# Fitting a two-helix minibinder to a DinB-like protein

A tyrosine near the end of a target helix marks this site, its ring surrounded by nonpolar side chains from both helices of the starting binder. The target is a DinB-like domain-containing protein from the Terrabacteria group, possibly just one domain of it, and the binder is an 88-residue miniprotein. Every structure and every effect on binding described here is computed, not measured.

Target sequence: MTVKEVLVYLLEYTYERKDGAYPPLAIALAGLTAGQASWKPTPERHSIWQIVRHMTQWMEAGMEALAARPQAYADLERSDWGAASGDEKEWQADVARLQADYRRFKERLQAMSEEDLAAMLEPYRGIGRYPAAIRFIKTATHDTYHIGQIRYLRALQGAR

Starting binder: HHDFDDDDDFDDELDDFEEFLEAMDEAMEEVNAEVKAFIELLERSSDDGGGSEEILEEILAFALRMIEFFEQMFERMDELMEALEGSS

Predicted starting complex, target first:
Amino acid sequence: MTVKEVLVYLLEYTYERKDGAYPPLAIALAGLTAGQASWKPTPERHSIWQIVRHMTQWMEAGMEALAARPQAYADLERSDWGAASGDEKEWQADVARLQADYRRFKERLQAMSEEDLAAMLEPYRGIGRYPAAIRFIKTATHDTYHIGQIRYLRALQGAR
Amino acid sequence: HHDFDDDDDFDDELDDFEEFLEAMDEAMEEVNAEVKAFIELLERSSDDGGGSEEILEEILAFALRMIEFFEQMFERMDELMEALEGSS
Repeated sequence: MTVKEVLVYLLEYTYERKDGAYPPLAIALAGLTAGQASWKPTPERHSIWQIVRHMTQWMEAGMEALAARPQAYADLERSDWGAASGDEKEWQADVARLQADYRRFKERLQAMSEEDLAAMLEPYRGIGRYPAAIRFIKTATHDTYHIGQIRYLRALQGAR
Repeated sequence: HHDFDDDDDFDDELDDFEEFLEAMDEAMEEVNAEVKAFIELLERSSDDGGGSEEILEEILAFALRMIEFFEQMFERMDELMEALEGSS
């Protein structure tokens, strides 16, 4: 079993439900309206829409790092967690963008050799380096957390 | 000290949400600690002249351990979600 095979399984488990008991990202977002996505449980907490944009930003940054174009961490922090609102078309476009980015992220993994996965990656300018394989693990783990947030925020709207 | 209004079951649901987030934060801290320890291990192995084959074996073993931890984290998430749904 190769590193690539294990990482492909991890991504598929996280986002696509290949063998998992958990709803994948697509199921977690299915049927949500822009209004539901904009809802915040408190002013201090993020909406589902903000979480989707956050996941998109960091997945795209990971893909740029894998392409040897690491972004400045300060720029990513500055753009992070901005307001997220709009009409239904804008919401569906952001959902589609995240799903398309995941497909590109997985395609990037599938195109990498085992040597590529062992090669040291600079994830952001000025941050320490680690093997490229770790980028996939960190992104999947990060998005597992946010899939959980999305599930809970949906359930909270049903409970109110 | 919580505000326990008699008629506001939604405040209780928000408290449960905060507990969920704390549990997930703890799980993420454990993942981050595991990743950090692994990176330090790889740096020591590289300093000792380990080849790319050895590095790949270490990455594979780590990725397999992370799958197990990952599955446990999802199980915890499902348990917390069942508690929320069962209380409504």

That tyrosine is Tyr152. All mutations are in the binder, and each variant is built on the running best and compared with it.

## 1. E18D and I59F

Together, E18D and I59F give a predicted loss. Asp18, in the first helix, keeps the salt bridge to target Arg45. In the second helix, Phe59 retains target Val3 and Ala133 but trades Ala118 and Pro131 for Leu7 and Ile137. Binder Asp25 also loses its hydrogen bond to target Tyr145. The bulkier ring may shift the helices, though neither mutation is tested alone.

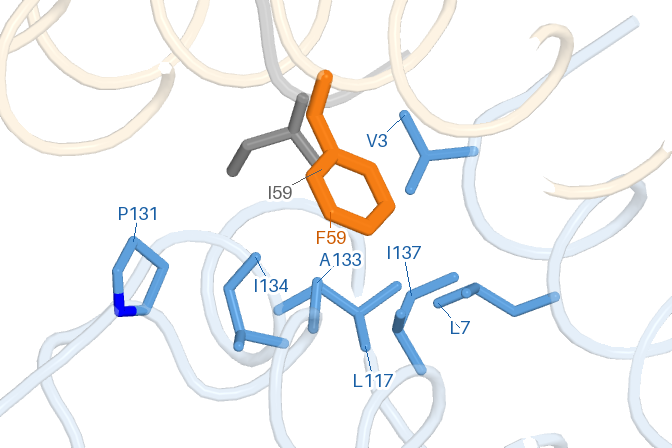
I59F near target Val3, Leu7, Ala133 and Ile137, with the old side chain gray, the new one orange and target residues blue. The close-ups each come from a single predicted structure, whose polar contacts are dashed; the discussion ignores those that don't recur across predictions.

## 2. D25M and E71W

Combining D25M with E71W also brings a predicted loss. Met25 rests against target Tyr145 but cannot reproduce the aspartate's hydrogen bond. Trp71 touches target Ala21, giving up the glutamate's contact with Tyr13 and its backbone hydrogen bond to Tyr22. Either polar site may be poorly served by a nonpolar replacement.

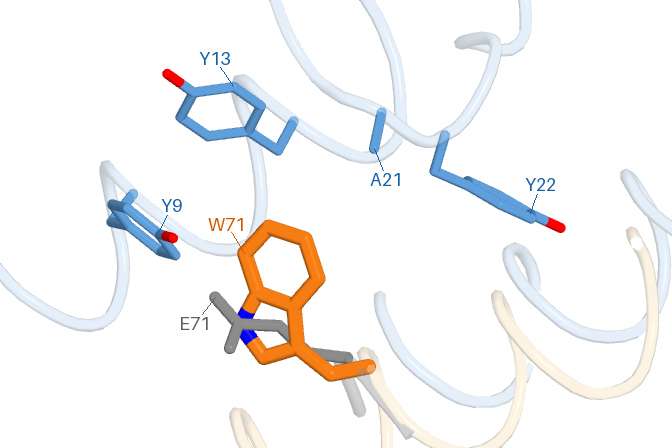
E71W with target Tyr9, Tyr13, Ala21 and Tyr22.

## 3. F74Q

F74Q leaves predicted binding about level. Phe74 lies against target Tyr13, Tyr22 and Thr144, whereas the glutamine keeps only Tyr13. The ring therefore seems less important than its contacts suggest. The starting design remains the running best.

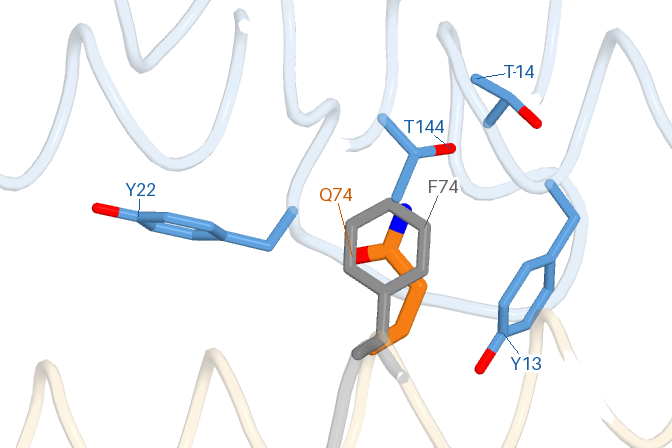
F74Q among target Tyr13, Thr14, Tyr22 and Thr144.

## 4. F10I

With F10I, the prediction hardly moves. Phe10, early in the first helix, meets target Trp39 and Arg160, and the smaller isoleucine finds no stable partner. This edge of the interface apparently contributes little, and the mutation is not kept.

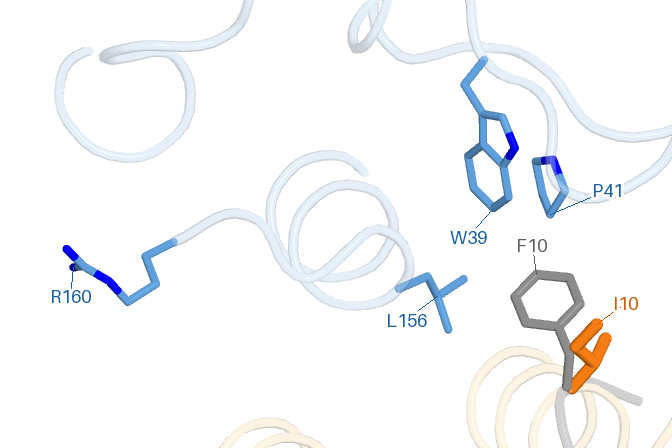
F10I near target Trp39, Pro41, Leu156 and Arg160.

## 5. E57D and M81I

The pair E57D and M81I yields a predicted gain and becomes the running best. Position 57 has no lasting target contact in either form. Ile81, late in the second helix, touches target Arg151 and Tyr152 just as methionine does, while binder Leu84 picks up target Leu156. A less flexible side chain might settle this end, but the contacts do not clearly explain the gain or separate the mutations.

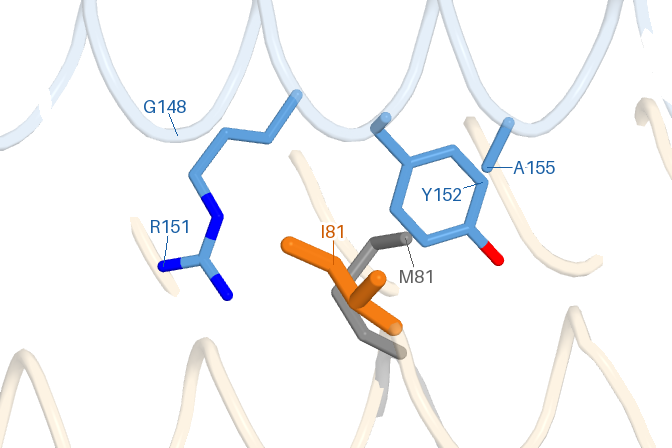
M81I beside target Gly148, Arg151, Tyr152 and Ala155.

## 6. E18W and I55Y

A predicted loss follows from E18W with I55Y. Trp18 lies on target Thr42 and Arg45 but cannot form the salt bridge. Ile55 only grazes target Ala118, and Tyr55 has no consistent contact. Binder Glu53 also comes close to target Glu115, where like charges may repel. Any of these changes could contribute.

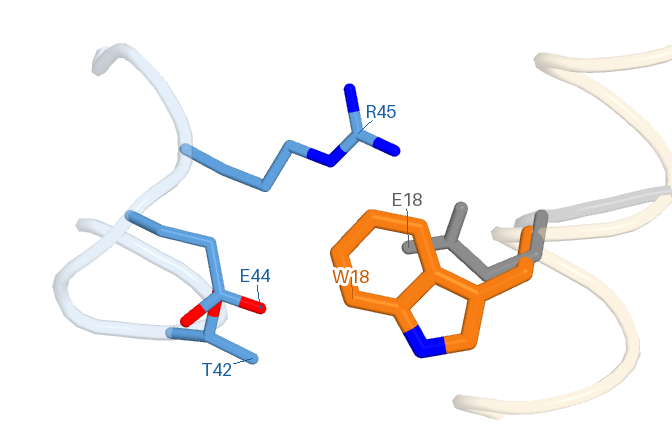
E18W next to target Thr42, Glu44 and Arg45.

## 7. F70I

On its own, F70I produces a predicted gain. In the middle of the second helix, isoleucine keeps the phenylalanine's contacts with target Leu10, Ala140 and Thr141 and adds Tyr13. Binder Met73 now reaches target Tyr145, and binder Leu14 meets target Pro41 and Thr42. A compact, branched side chain probably lets the binder seat more snugly. Ile70 joins the running best.

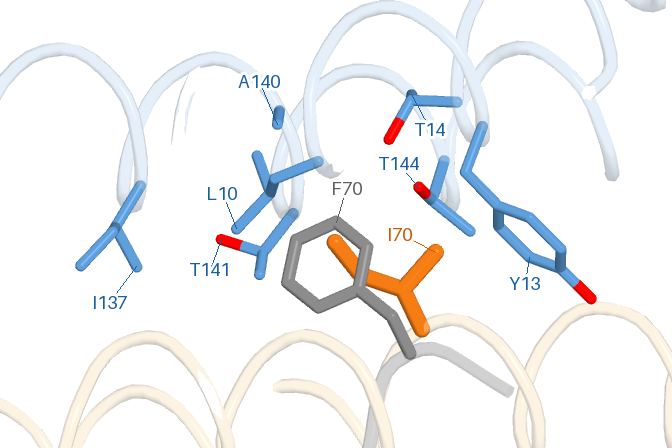
F70I surrounded by target Leu10, Tyr13, Ala140 and Thr141.

## 8. E43Q and M77Q

E43Q and M77Q together register a predicted gain, and both are carried forward. Position 43 stays clear of the target, although the binder sheds a negative charge. Met77 rests on target Thr144 and Gly148; Gln77 keeps Gly148 and forms a hydrogen bond to the Thr144 backbone. An amide of similar length can fill the space while adding a directional interaction. That is a plausible cause, but no variant isolates it.

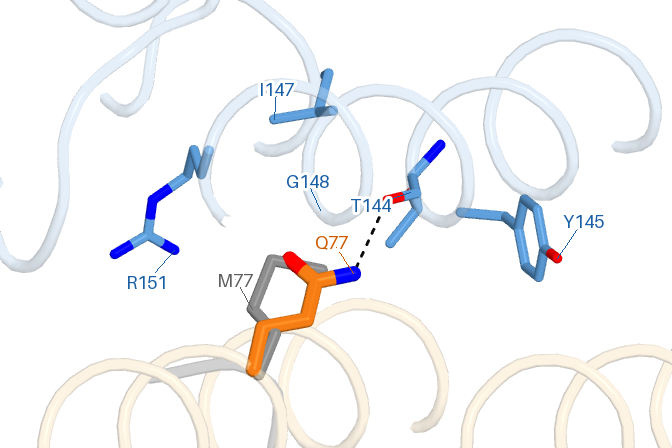
M77Q facing target Thr144, Tyr145, Gly148 and Arg151.

## 9. M24V

For M24V, the result is a predicted loss. Val24 still touches target Tyr145 from the first helix, but binder Met73 no longer does so from the second. The long methionine may help organize the packing around this ring. Valine is shorter and also less favorable in a helix.

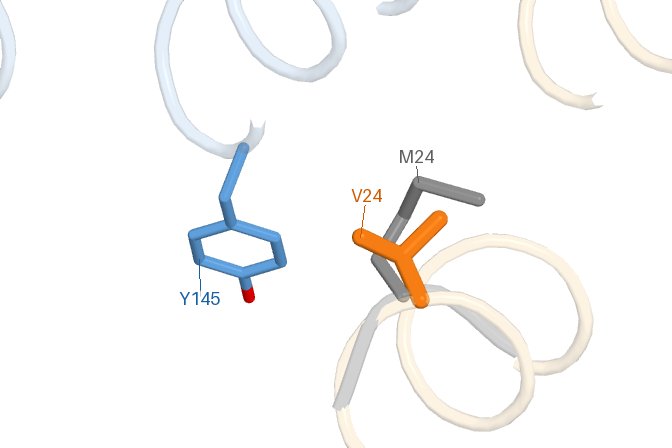
M24V alongside target Tyr145.

## 10. F20L

F20L likewise comes out as a predicted loss. Phe20 covers target Gly148 and Tyr152, and leucine holds neither. Glycine has no side chain, so it leaves a shallow space that a broad ring seems better able to fill. A new hydrogen bond from binder Gln77 to target Arg151 evidently does not compensate.

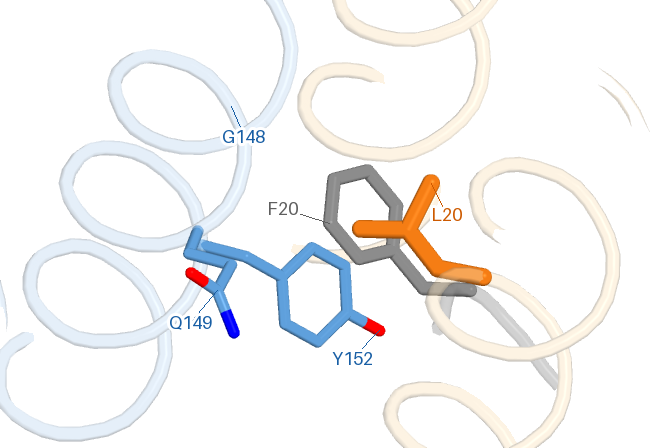
F20L opposite target Gly148, Gln149 and Tyr152.

## 11. H2P

H2P makes no appreciable difference to predicted binding. Position 2 lies in the binder's N-terminal loop, where neither residue engages the target. Proline restricts the backbone, which probably matters little outside the helices. The running best is unchanged.

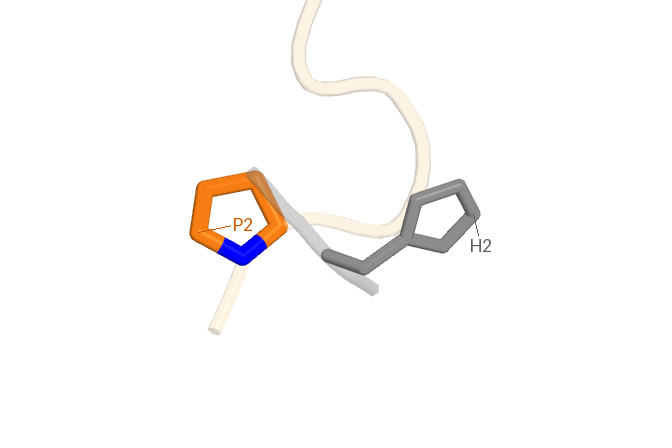
H2P, with no target residue close enough to be drawn.

## 12. E18A and L60V

Predicted binding holds steady with E18A and L60V. Ala18 gives up the salt bridge and only brushes target Arg45. Val60 keeps target Val3 but loses Val6, which binder Ala63 now touches. The salt bridge thus looks dispensable, so its removal is a doubtful explanation for variant 6. Neither mutation is adopted.

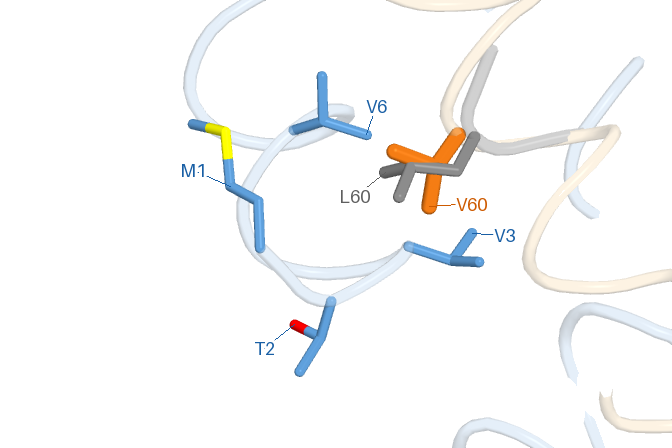
L60V near target Met1, Thr2, Val3 and Val6.

## 13. H2P and E71D

Pairing H2P with E71D is neutral in the prediction. Pro2 again stays away from the target. Asp71 preserves the contact with target Tyr13 and adds a hydrogen bond to it. An exposed carboxylate already bonds well with water, which may be why the new partner brings no net benefit.

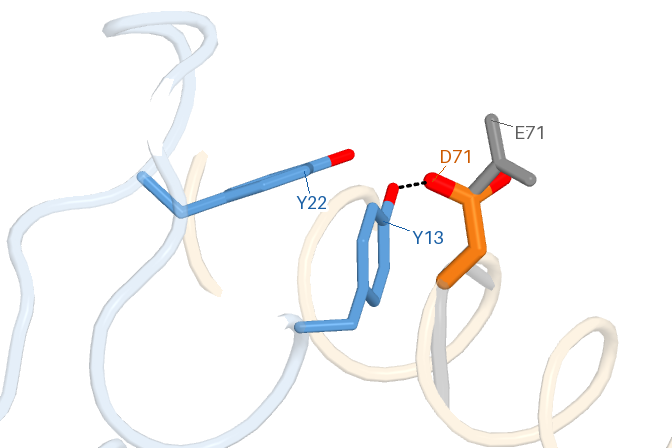
E71D with target Tyr13 and Tyr22.

## 14. F17I and F74T

F17I with F74T leads to a predicted loss. Ile17 retains target Tyr152 and Leu156 but loses Pro41, Arg45 and Leu153. Thr74 keeps target Tyr22 while dropping Thr14, Thr144 and Ile147. Since glutamine is tolerated at 74, removing the Phe17 ring is the likelier cause, though threonine could carry its own cost.

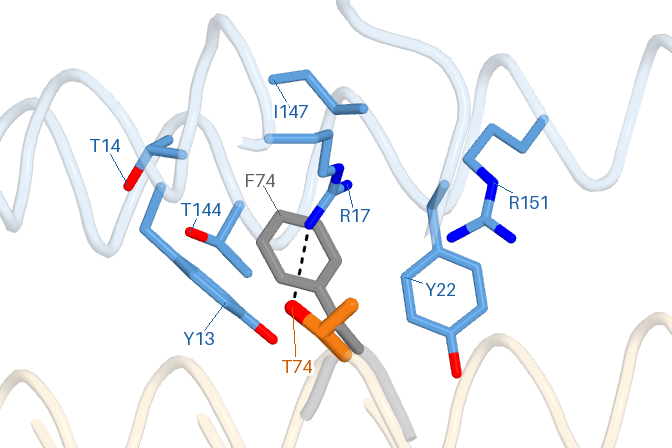
F74T among target Thr14, Tyr22, Thr144 and Ile147.

## 15. F4W and I39V

Little changes in the prediction with F4W and I39V. Position 4, in the N-terminal loop, has no persistent target contact with either ring. Val39 touches target Tyr130 as isoleucine does, suggesting that the extra carbon is unnecessary. The running best stands.

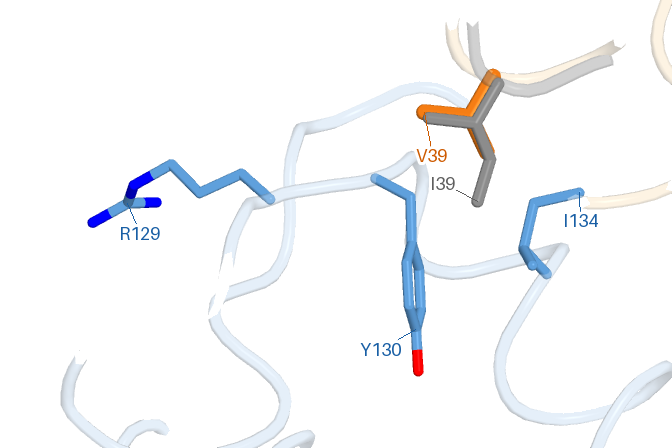
I39V beside target Arg129, Tyr130 and Ile134.

## 16. L56K and L84F

L56K plus L84F amounts to a predicted tie. Lys56 gives up target Val3 and Ala118, keeps Glu114 and forms a salt bridge with Glu115. Phe84 retains target Tyr152, Ala155 and Leu156 and extends to Ala159. The effects may be small or may cancel, and neither mutation is retained.

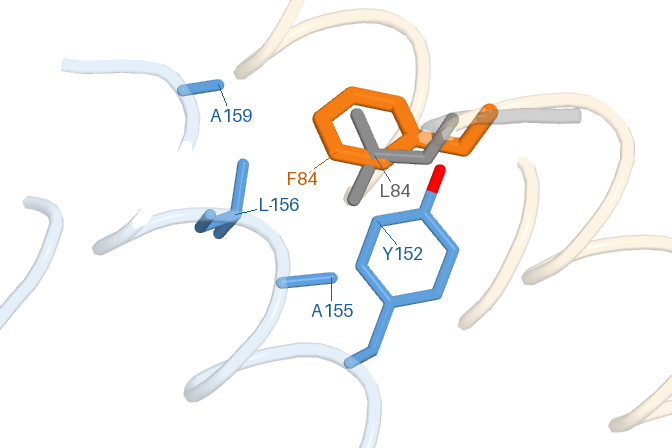
L84F against target Tyr152, Ala155, Leu156 and Ala159.

## 17. D16L and M28Y

D16L and M28Y bring neither a predicted gain nor a loss. Asp16 has only slight contact with target Tyr152, while Leu16 bonds to it through the backbone, which needs no particular side chain. Tyr28 adds target His142 to the methionine's contacts with Thr141 and Tyr145. There appears to be room for a ring, with no evident reward.

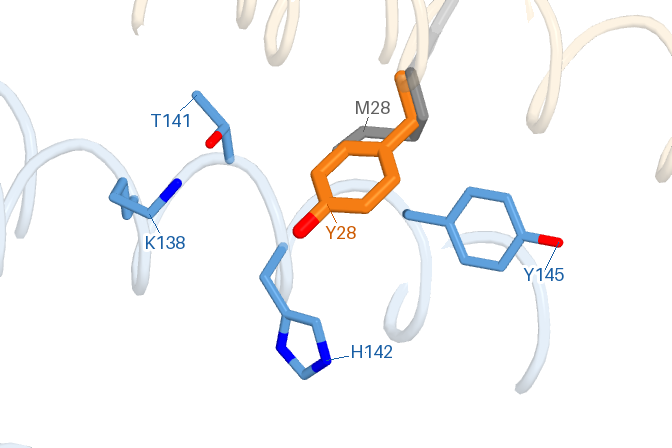
M28Y near target Lys138, Thr141, His142 and Tyr145.

## 18. E71D and F74Q

With E71D and F74Q combined, predicted binding is essentially unchanged. Asp71 again forms a hydrogen bond to target Tyr13. Gln74 bonds to target Arg17 and the Tyr13 backbone and keeps Tyr22, but leaves Thr14, Thr144 and Ile147. Polar interactions seem to substitute for nonpolar packing here without improving on it.

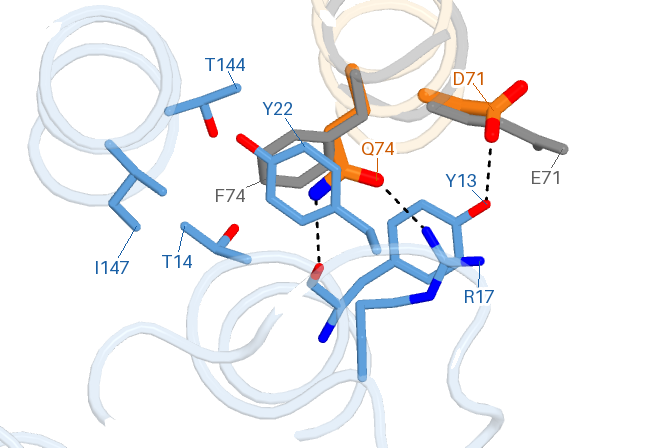
F74Q and E71D with target Tyr13, Arg17, Tyr22 and Thr144.

## The resulting design

The overall best is variant 8, carrying E43Q, E57D, F70I, M77Q and M81I. It shows a large predicted gain over the start, and its interface is modelled with confidence.

Final binder: HHDFDDDDDFDDELDDFEEFLEAMDEAMEEVNAEVKAFIELLQRSSDDGGGSEEILDEILAFALRMIEFIEQMFERQDELIEALEGSS

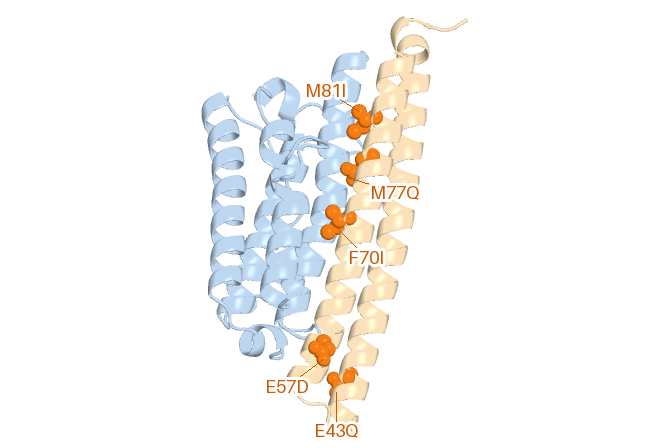
The whole final complex, with the target pale blue, the binder pale orange and side chains that differ from the start as orange spheres.

## What this target wants from a binder

The predictions favor a mostly nonpolar face along the target helix that bears Thr141, Tyr145, Gly148 and Tyr152. The clearest preferences come from single mutations: binder position 20 favors phenylalanine over leucine against target Gly148 and Tyr152, position 24 favors the longer methionine over valine beside Tyr145, and position 70 favors compact isoleucine over phenylalanine between Leu10 and Thr141.

Paired mutations give weaker support to a ring at binder position 17, glutamine at 77 bonding to the target's Thr144 backbone, and isoleucine at 81 against target Arg151 and Tyr152. Binder positions 10 and 74 can spare their rings, the salt bridge from 18 seems optional, and the N-terminal loop tolerates the changes tried.

The predictions argue mainly against shrinking binder residues 20 and 24, and probably 17. Bulky aromatics at 18, 55, 59 and 71, and methionine in place of Asp25, also deserve caution, although each appears only in a paired loss. Added hydrogen bonds and larger rings do not reliably improve predicted binding, so each side chain is best matched to the space the target offers.